# Antibody recognition of glycine cleavage system H protein

The target was glycine cleavage system H protein from a Dehalococcoidia bacterium.

Target sequence: MGEGEPTQTPHDLAYSNDHLWVRRDGGEALLGVTAFACDQLGEIVYVELPEAGTVLHQDEPFGVIESVKSVSDLFAPVSGLVVERNDAAVGAPEVIGQSPYGEGWLLRVSVGDEGEMDSLMDATTYRETFLGD

Starting antibody Fv, numbered sequentially along each chain: VH: EVQLVQSGAEVKKPGASVKVSCKASGYTFTSYDMSWVRQAPGQRLEWMGYIGRFFGITKYNEKFTGRVTITRDTSASTAYMELSSLRSEDTAVYYCARDLLGRRKGANFAFDYWGQGTLVTVSS VL: DIQMTQSPSSLSASVGDRVTITCRASQDIDDYLNWYQQKPGKAPKLLLYYTDNLESGVPSRFSGSGSGTDYTLTISSLQPEDFATYFCQQYYKLRLTFGGGTKVEIK

Predicted structure:
Amino acid sequence: MGEGEPTQTPHDLAYSNDHLWVRRDGGEALLGVTAFACDQLGEIVYVELPEAGTVLHQDEPFGVIESVKSVSDLFAPVSGLVVERNDAAVGAPEVIGQSPYGEGWLLRVSVGDEGEMDSLMDATTYRETFLGD
Amino acid sequence: EVQLVQSGAEVKKPGASVKVSCKASGYTFTSYDMSWVRQAPGQRLEWMGYIGRFFGITKYNEKFTGRVTITRDTSASTAYMELSSLRSEDTAVYYCARDLLGRRKGANFAFDYWGQGTLVTVSS
Amino acid sequence: DIQMTQSPSSLSASVGDRVTITCRASQDIDDYLNWYQQKPGKAPKLLLYYTDNLESGVPSRFSGSGSGTDYTLTISSLQPEDFATYFCQQYYKLRLTFGGGTKVEIK
């Protein structure tokens, strides 16, 4: 995200209170960190993510992300089985902040509980909540 | 046993600042959001803002934006609220409160544990 | 901001009475509403969350209901320890506001 660009909140995504986005594709979903959160963090320098085959549970920690400012757990926006980890992001964590909705994705999961999607925010609600729209 | 223990009462003059601490124990501090809520004498409760478990990202009530700063020290399991440019109407009991995140389906901002409260008196 | 109007502002009741307290929101809050009890000099205590979910350790005589803009806290059989002030709190879109409270006094 470059200096001076408006913070993006794509309308095709769902968003958690812990600032992860979810992009659905059939029974699977991609997970990543929102542009808004990346703007708050500064430069991302490290990420630790579970391997494929790990089961995530909604609202539980699943990994670790570190910026130049601090470190935090990543909290699962939905339950599911990890089917793919973005090893490019593990090897070059700066991509998470540079392309949060593209190359900076974190995990692809097989969604375990479809009802959990109803607990997530749409883009309008996320923007109103955190960006003041 | 979950406990939130706040710093002691403060007496301040208008224009000063106050910083209230909230030390947490009995749970994993970084797994929960922490809110600050105040109550002026005879008035309703008023939410001031929170510090989120994800990287300590804060959200403030717009009424207090520019005057309130919420921080945490994760190594000390302690949250802080600092209110600047104090006025007499800031006289209140200030509470920290833990968010009940693990009971989903819109259950955020239900506060299951509260600190004992810190009286801040602003008088000239 | 979403205004929360509680009624009544106070009431007197006898042990064993059924007590009903109402909160009205200035707009639809989609069941994002919690209830608290507060005794003098004490921090609030969570009773119910998300309209009708009873918090652990809270007696079953407390219940919640409502939808849209109108929400109700009911105490089915008032006990001596229930005299307190009761507050609703909404959190629709993370914009928290509290009701003005209802003081329940035991006759």

All structures and binding effects described here, however plausible, were computed rather than measured.

## CDR-H2 and CDR-H3 at the acidic loops

The first trial made VH R53N+R104H. VH R53 formed salt bridges with target D18 and D59, hydrogen-bonded to the D59 backbone and lay against F75, while VH R104 only grazed target Q58. Predicted affinity fell sharply, and the variant could not be placed reliably. The better-connected arginine was the likelier loss.

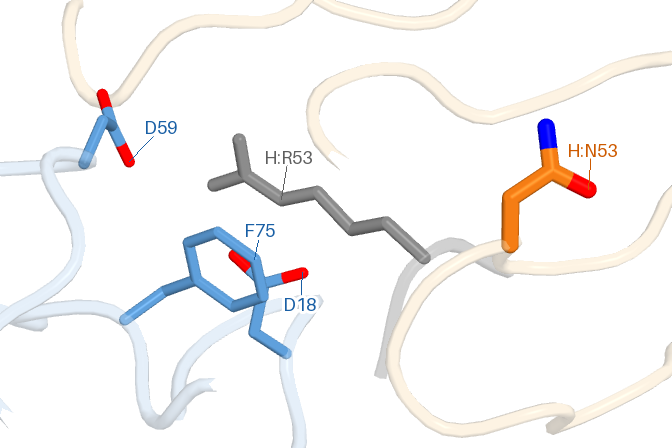
VH R53N overlaid on the earlier pose near target D18, D59 and F75, with the old side chain gray, the new one orange and target residues blue. These views use one predicted model apiece and draw its polar contacts as dashes; some don't hold up in repeat predictions, and the text doesn't count them.

VH R53A changed that same salt-bridging arginine alone. The variant came out far behind in the prediction, with no dependable pose. Alanine, like asparagine, lacks the reach and charge to pair with the two aspartates, which probably explained the loss.

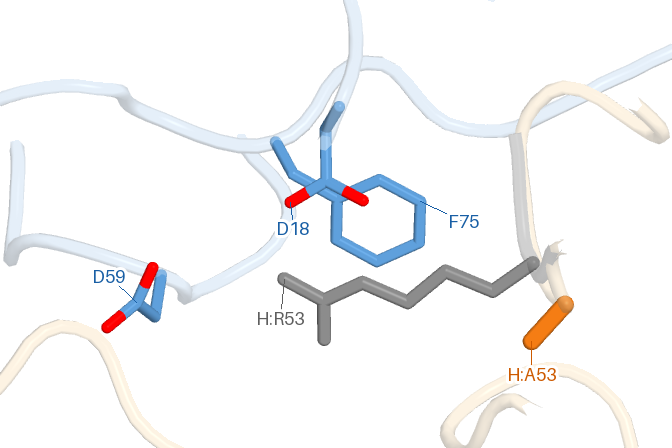
VH R53A overlaid on the earlier pose near target D18, D59 and F75.

VH L101N altered a CDR-H3 leucine that brushed target D59. The modelled interaction got stronger, and this design became the reference. The asparagine made equally little contact, leaving the gain unexplained.

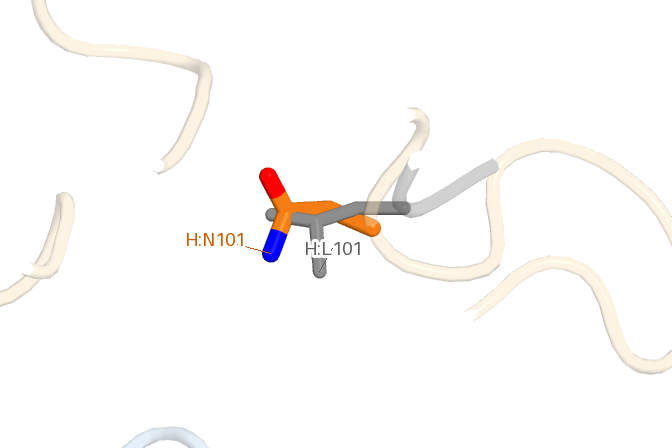
VH L101N, with no target residue near enough to be drawn.

## CDR-H2 on the target's strands

In VH F54W+K59R, the original phenylalanine rested against target D18, H19, V33, I65, S72 and L74, and the lysine hydrogen-bonded to the backbone of target T129. Predicted affinity was much lower, and the binding mode uncertain. Tryptophan may have crowded the site, but the two changes could not be separated.

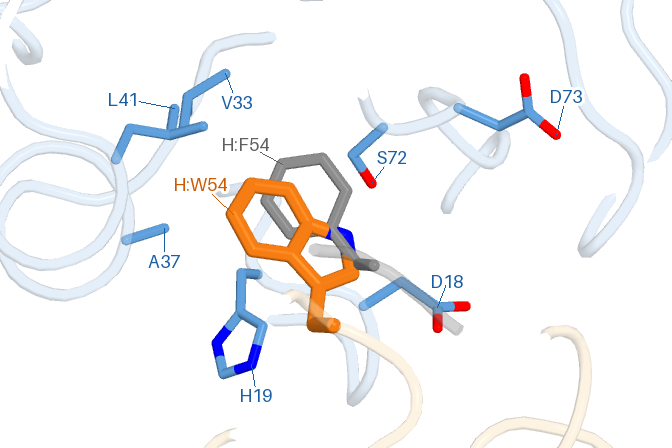
VH F54W among target D18, H19, V33, A37, L41, S72 and D73.

VH R53L+F54L replaced both the arginine at the target's aspartates and the phenylalanine on its strands. The pair was far inferior by the score and yielded no convincing complex. Leucine cannot form salt bridges, so the change at VH 53 might have been enough to cause this.

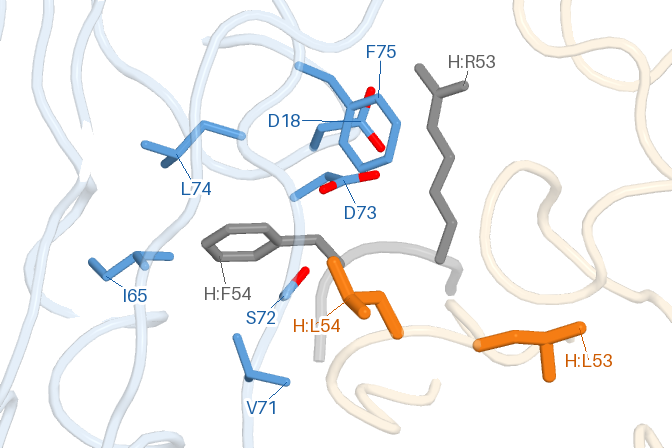
VH R53L+F54L overlaid on the earlier pose near target D18, I65, S72, L74 and F75.

VH F54L was then tried alone, at the position touching target H19, V33 and I65. The modelled interaction became much weaker, again without a reliable pose. Hydrophobicity alone was evidently insufficient, perhaps because branched leucine fitted the space differently from a flat ring.

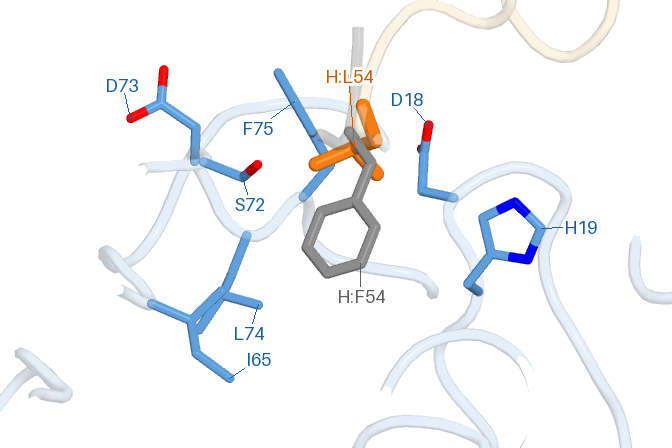
VH F54L near target D18, H19, I65, S72, L74 and F75.

## Around target N17 and the neighbouring helix

VH F109D exchanged a ring lying against target N17 for a carboxylate. Predicted affinity stayed about the same, and the reference was kept. The aspartate held no lasting contact, suggesting that the ring had contributed little.

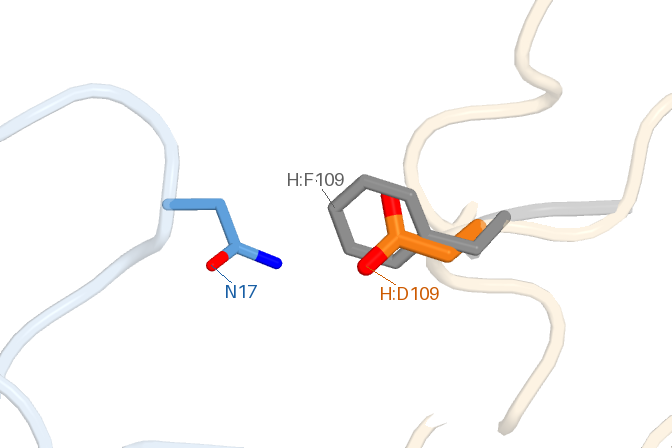
VH F109D beside target N17.

The next trial made VH I57R+N108D. The isoleucine sat against target H19 and the helix residues A37 and Q40, while the asparagine skimmed target N17. This design came out far behind in the prediction and could not be positioned with confidence. Arginine may have suited the isoleucine's niche poorly, or the aspartate may have been repelled by this acidic target.

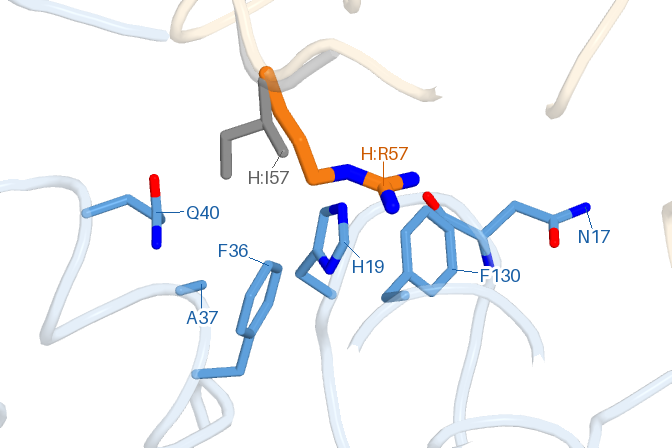
VH I57R overlaid on the earlier pose near target H19, F36, A37, Q40 and F130.

VH Y50L+N108Y changed two marginal contacts: the tyrosine lightly touched target N17 and F130, and the asparagine N17. Predicted affinity rose, and both changes joined VH L101N in the reference. VH L50 made no persistent contact, whereas VH Y108 packed against target D59 and hydrogen-bonded to it. That bond plausibly helped, though neither change was tested alone.

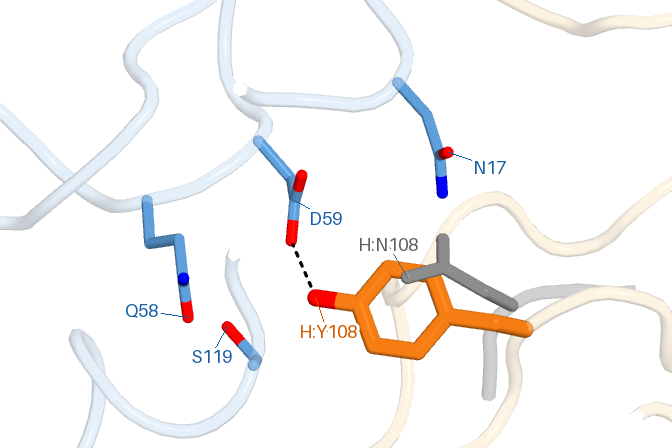
VH N108Y near target N17, Q58, D59 and S119.

VH I57N replaced the isoleucine, which now touched target F36 as well as H19, A37 and Q40. The modelled interaction got far weaker, with no trustworthy pose. Since asparagine is similar in size but polar, this patch probably depended on nonpolar packing.

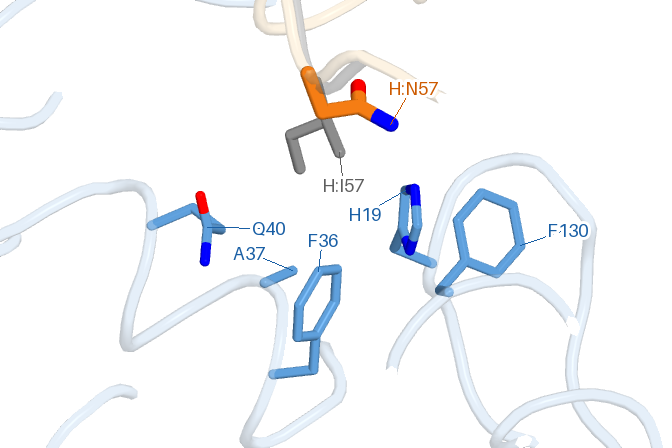
VH I57N overlaid on the earlier pose near target H19, F36, A37, Q40 and F130.

## The CDR-H2 tip and its surroundings

VH F54Y+K59R added a hydroxyl to the ring facing target H19, V33 and I65, and replaced the lysine touching target T129 and F130. Predicted affinity fell steeply, and no clear pose emerged. The hydroxyl may have lacked room, although the arginine could also have been responsible.

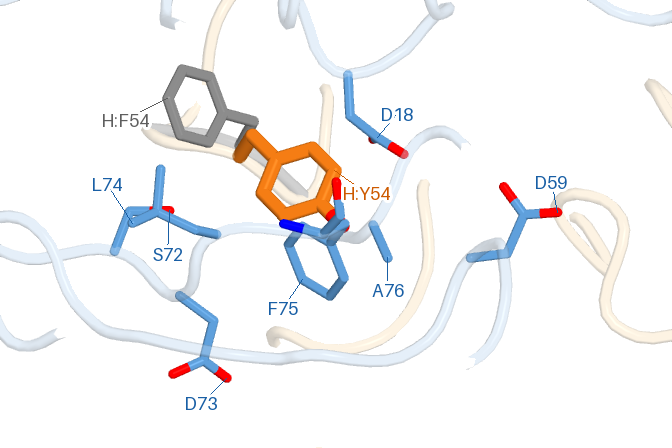
VH F54Y overlaid on the earlier pose near target D18, D59, S72, L74 and F75.

VH F54Y+G102R paired the same ring change with replacement of a glycine at the fringe of target D59. By the score it was far inferior, and its placement was again uncertain. The two poor results with tyrosine cast suspicion on that residue, but losing a flexible glycine might also have disturbed CDR-H3.

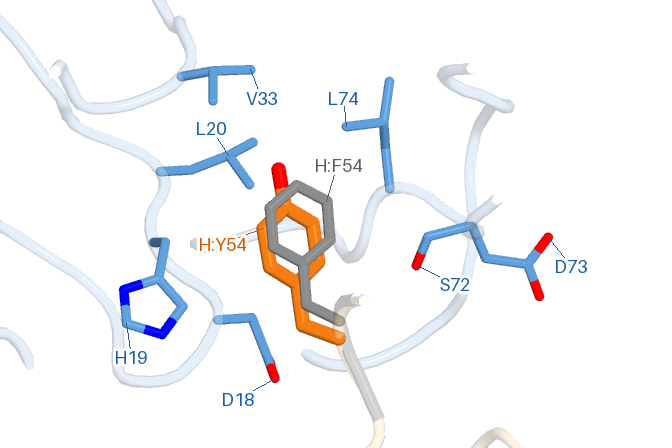
VH F54Y near target D18, H19, V33, S72 and L74.

VH F54A+R103Y removed the ring from the target's strands and replaced an arginine that just reached target D59. The pair came out ahead in the prediction and was carried into the reference. VH A54 touched target D18 and F75, and VH Y103 lightly contacted target D59, E60, P61 and F75.

Meanwhile VH F55 gave up target S70 and V71 and gained H19, V33 and A37, while VH R53 kept its salt bridge to target D18 but no longer packed against it. Alanine apparently left room for the neighbouring ring to take over the site, which leucine and the larger aromatics may have obstructed. Credit nevertheless belonged to the pair.

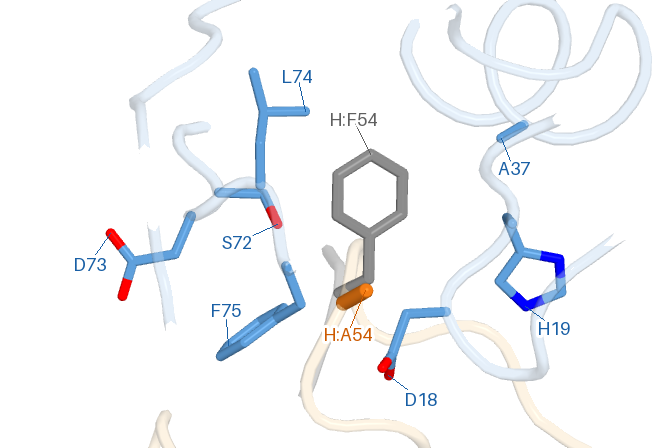
VH F54A near target D18, H19, A37, S72, L74 and F75.

In VH I57Y+K59G, the changes fell on the isoleucine at target H19, F36, A37 and Q40 and the lysine bonded to the target T129 backbone. Predicted affinity was far lower. VH Y57 reached target F130 and hydrogen-bonded to its backbone but lost A37 and Q40, and VH G59 held no contact. VH R53 regained its salt bridge to target D59, but VH K105 lost one to target D113, and VL K93 left target T125. The new bonds seemingly could not offset the losses.

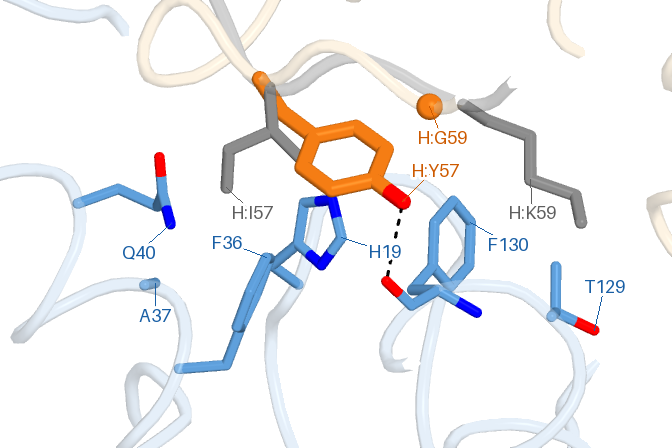
VH I57Y+K59G near target H19, F36, A37, Q40, T129 and F130.

VH F55Y+F109Q changed the ring now seated among target H19, V33, A37, L41, I65, S72 and L74, along with the ring on target N17. The modelled interaction got weaker. VH Y55 kept its backbone hydrogen bond to target S72 but lost V33, and VH Q109 made no stable contact. Again VH R53 gained the target D59 salt bridge and VH K105 lost D113. Since VH F109D had been neutral, the likelier cause was a hydroxyl in a largely nonpolar site.

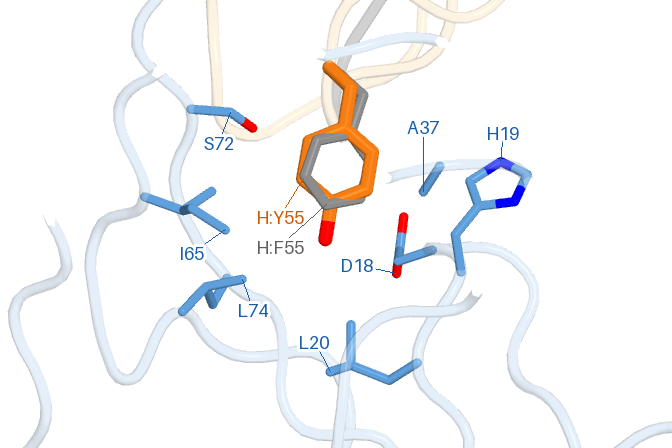
VH F55Y near target D18, H19, A37, I65, S72 and L74.

## What the target wants from a binder

The best design carried VH Y50L+F54A+L101N+R103Y+N108Y. Its predicted affinity was much higher than that of the starting antibody, and its interface was modelled with confidence.

Final sequence: VH: EVQLVQSGAEVKKPGASVKVSCKASGYTFTSYDMSWVRQAPGQRLEWMGLIGRAFGITKYNEKFTGRVTITRDTSASTAYMELSSLRSEDTAVYYCARDLNGYRKGAYFAFDYWGQGTLVTVSS VL: DIQMTQSPSSLSASVGDRVTITCRASQDIDDYLNWYQQKPGKAPKLLLYYTDNLESGVPSRFSGSGSGTDYTLTISSLQPEDFATYFCQQYYKLRLTFGGGTKVEIK

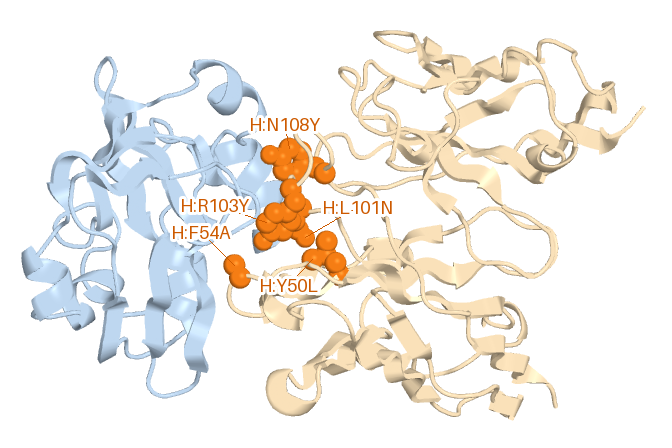
The final complex, with the target pale blue, the binder pale orange and side chains differing from the start as orange spheres.

The predictions favored an interface carried by CDR-H2: arginine at VH 53 for target D18 and the D59 backbone, phenylalanine at VH 55 among target H19, V33, L41 and I65, and nonpolar isoleucine at VH 57 against target F36 and A37. Alanine suited VH 54, at least alongside VH Y103.

Supporting contacts, not tested individually, came from VH Y108 at target D59, VH K105 at the acidic target residues D113 and E116, and VH K59, VL K93 and VL L94 along the target helix bearing T125, T129 and F130.

The predictions argued against removing the VH 53 arginine, putting leucine at VH 54 or making VH 57 polar. On evidence from paired changes only, they also disfavored larger rings at VH 54, tyrosine at VH 55 and replacing VH K59.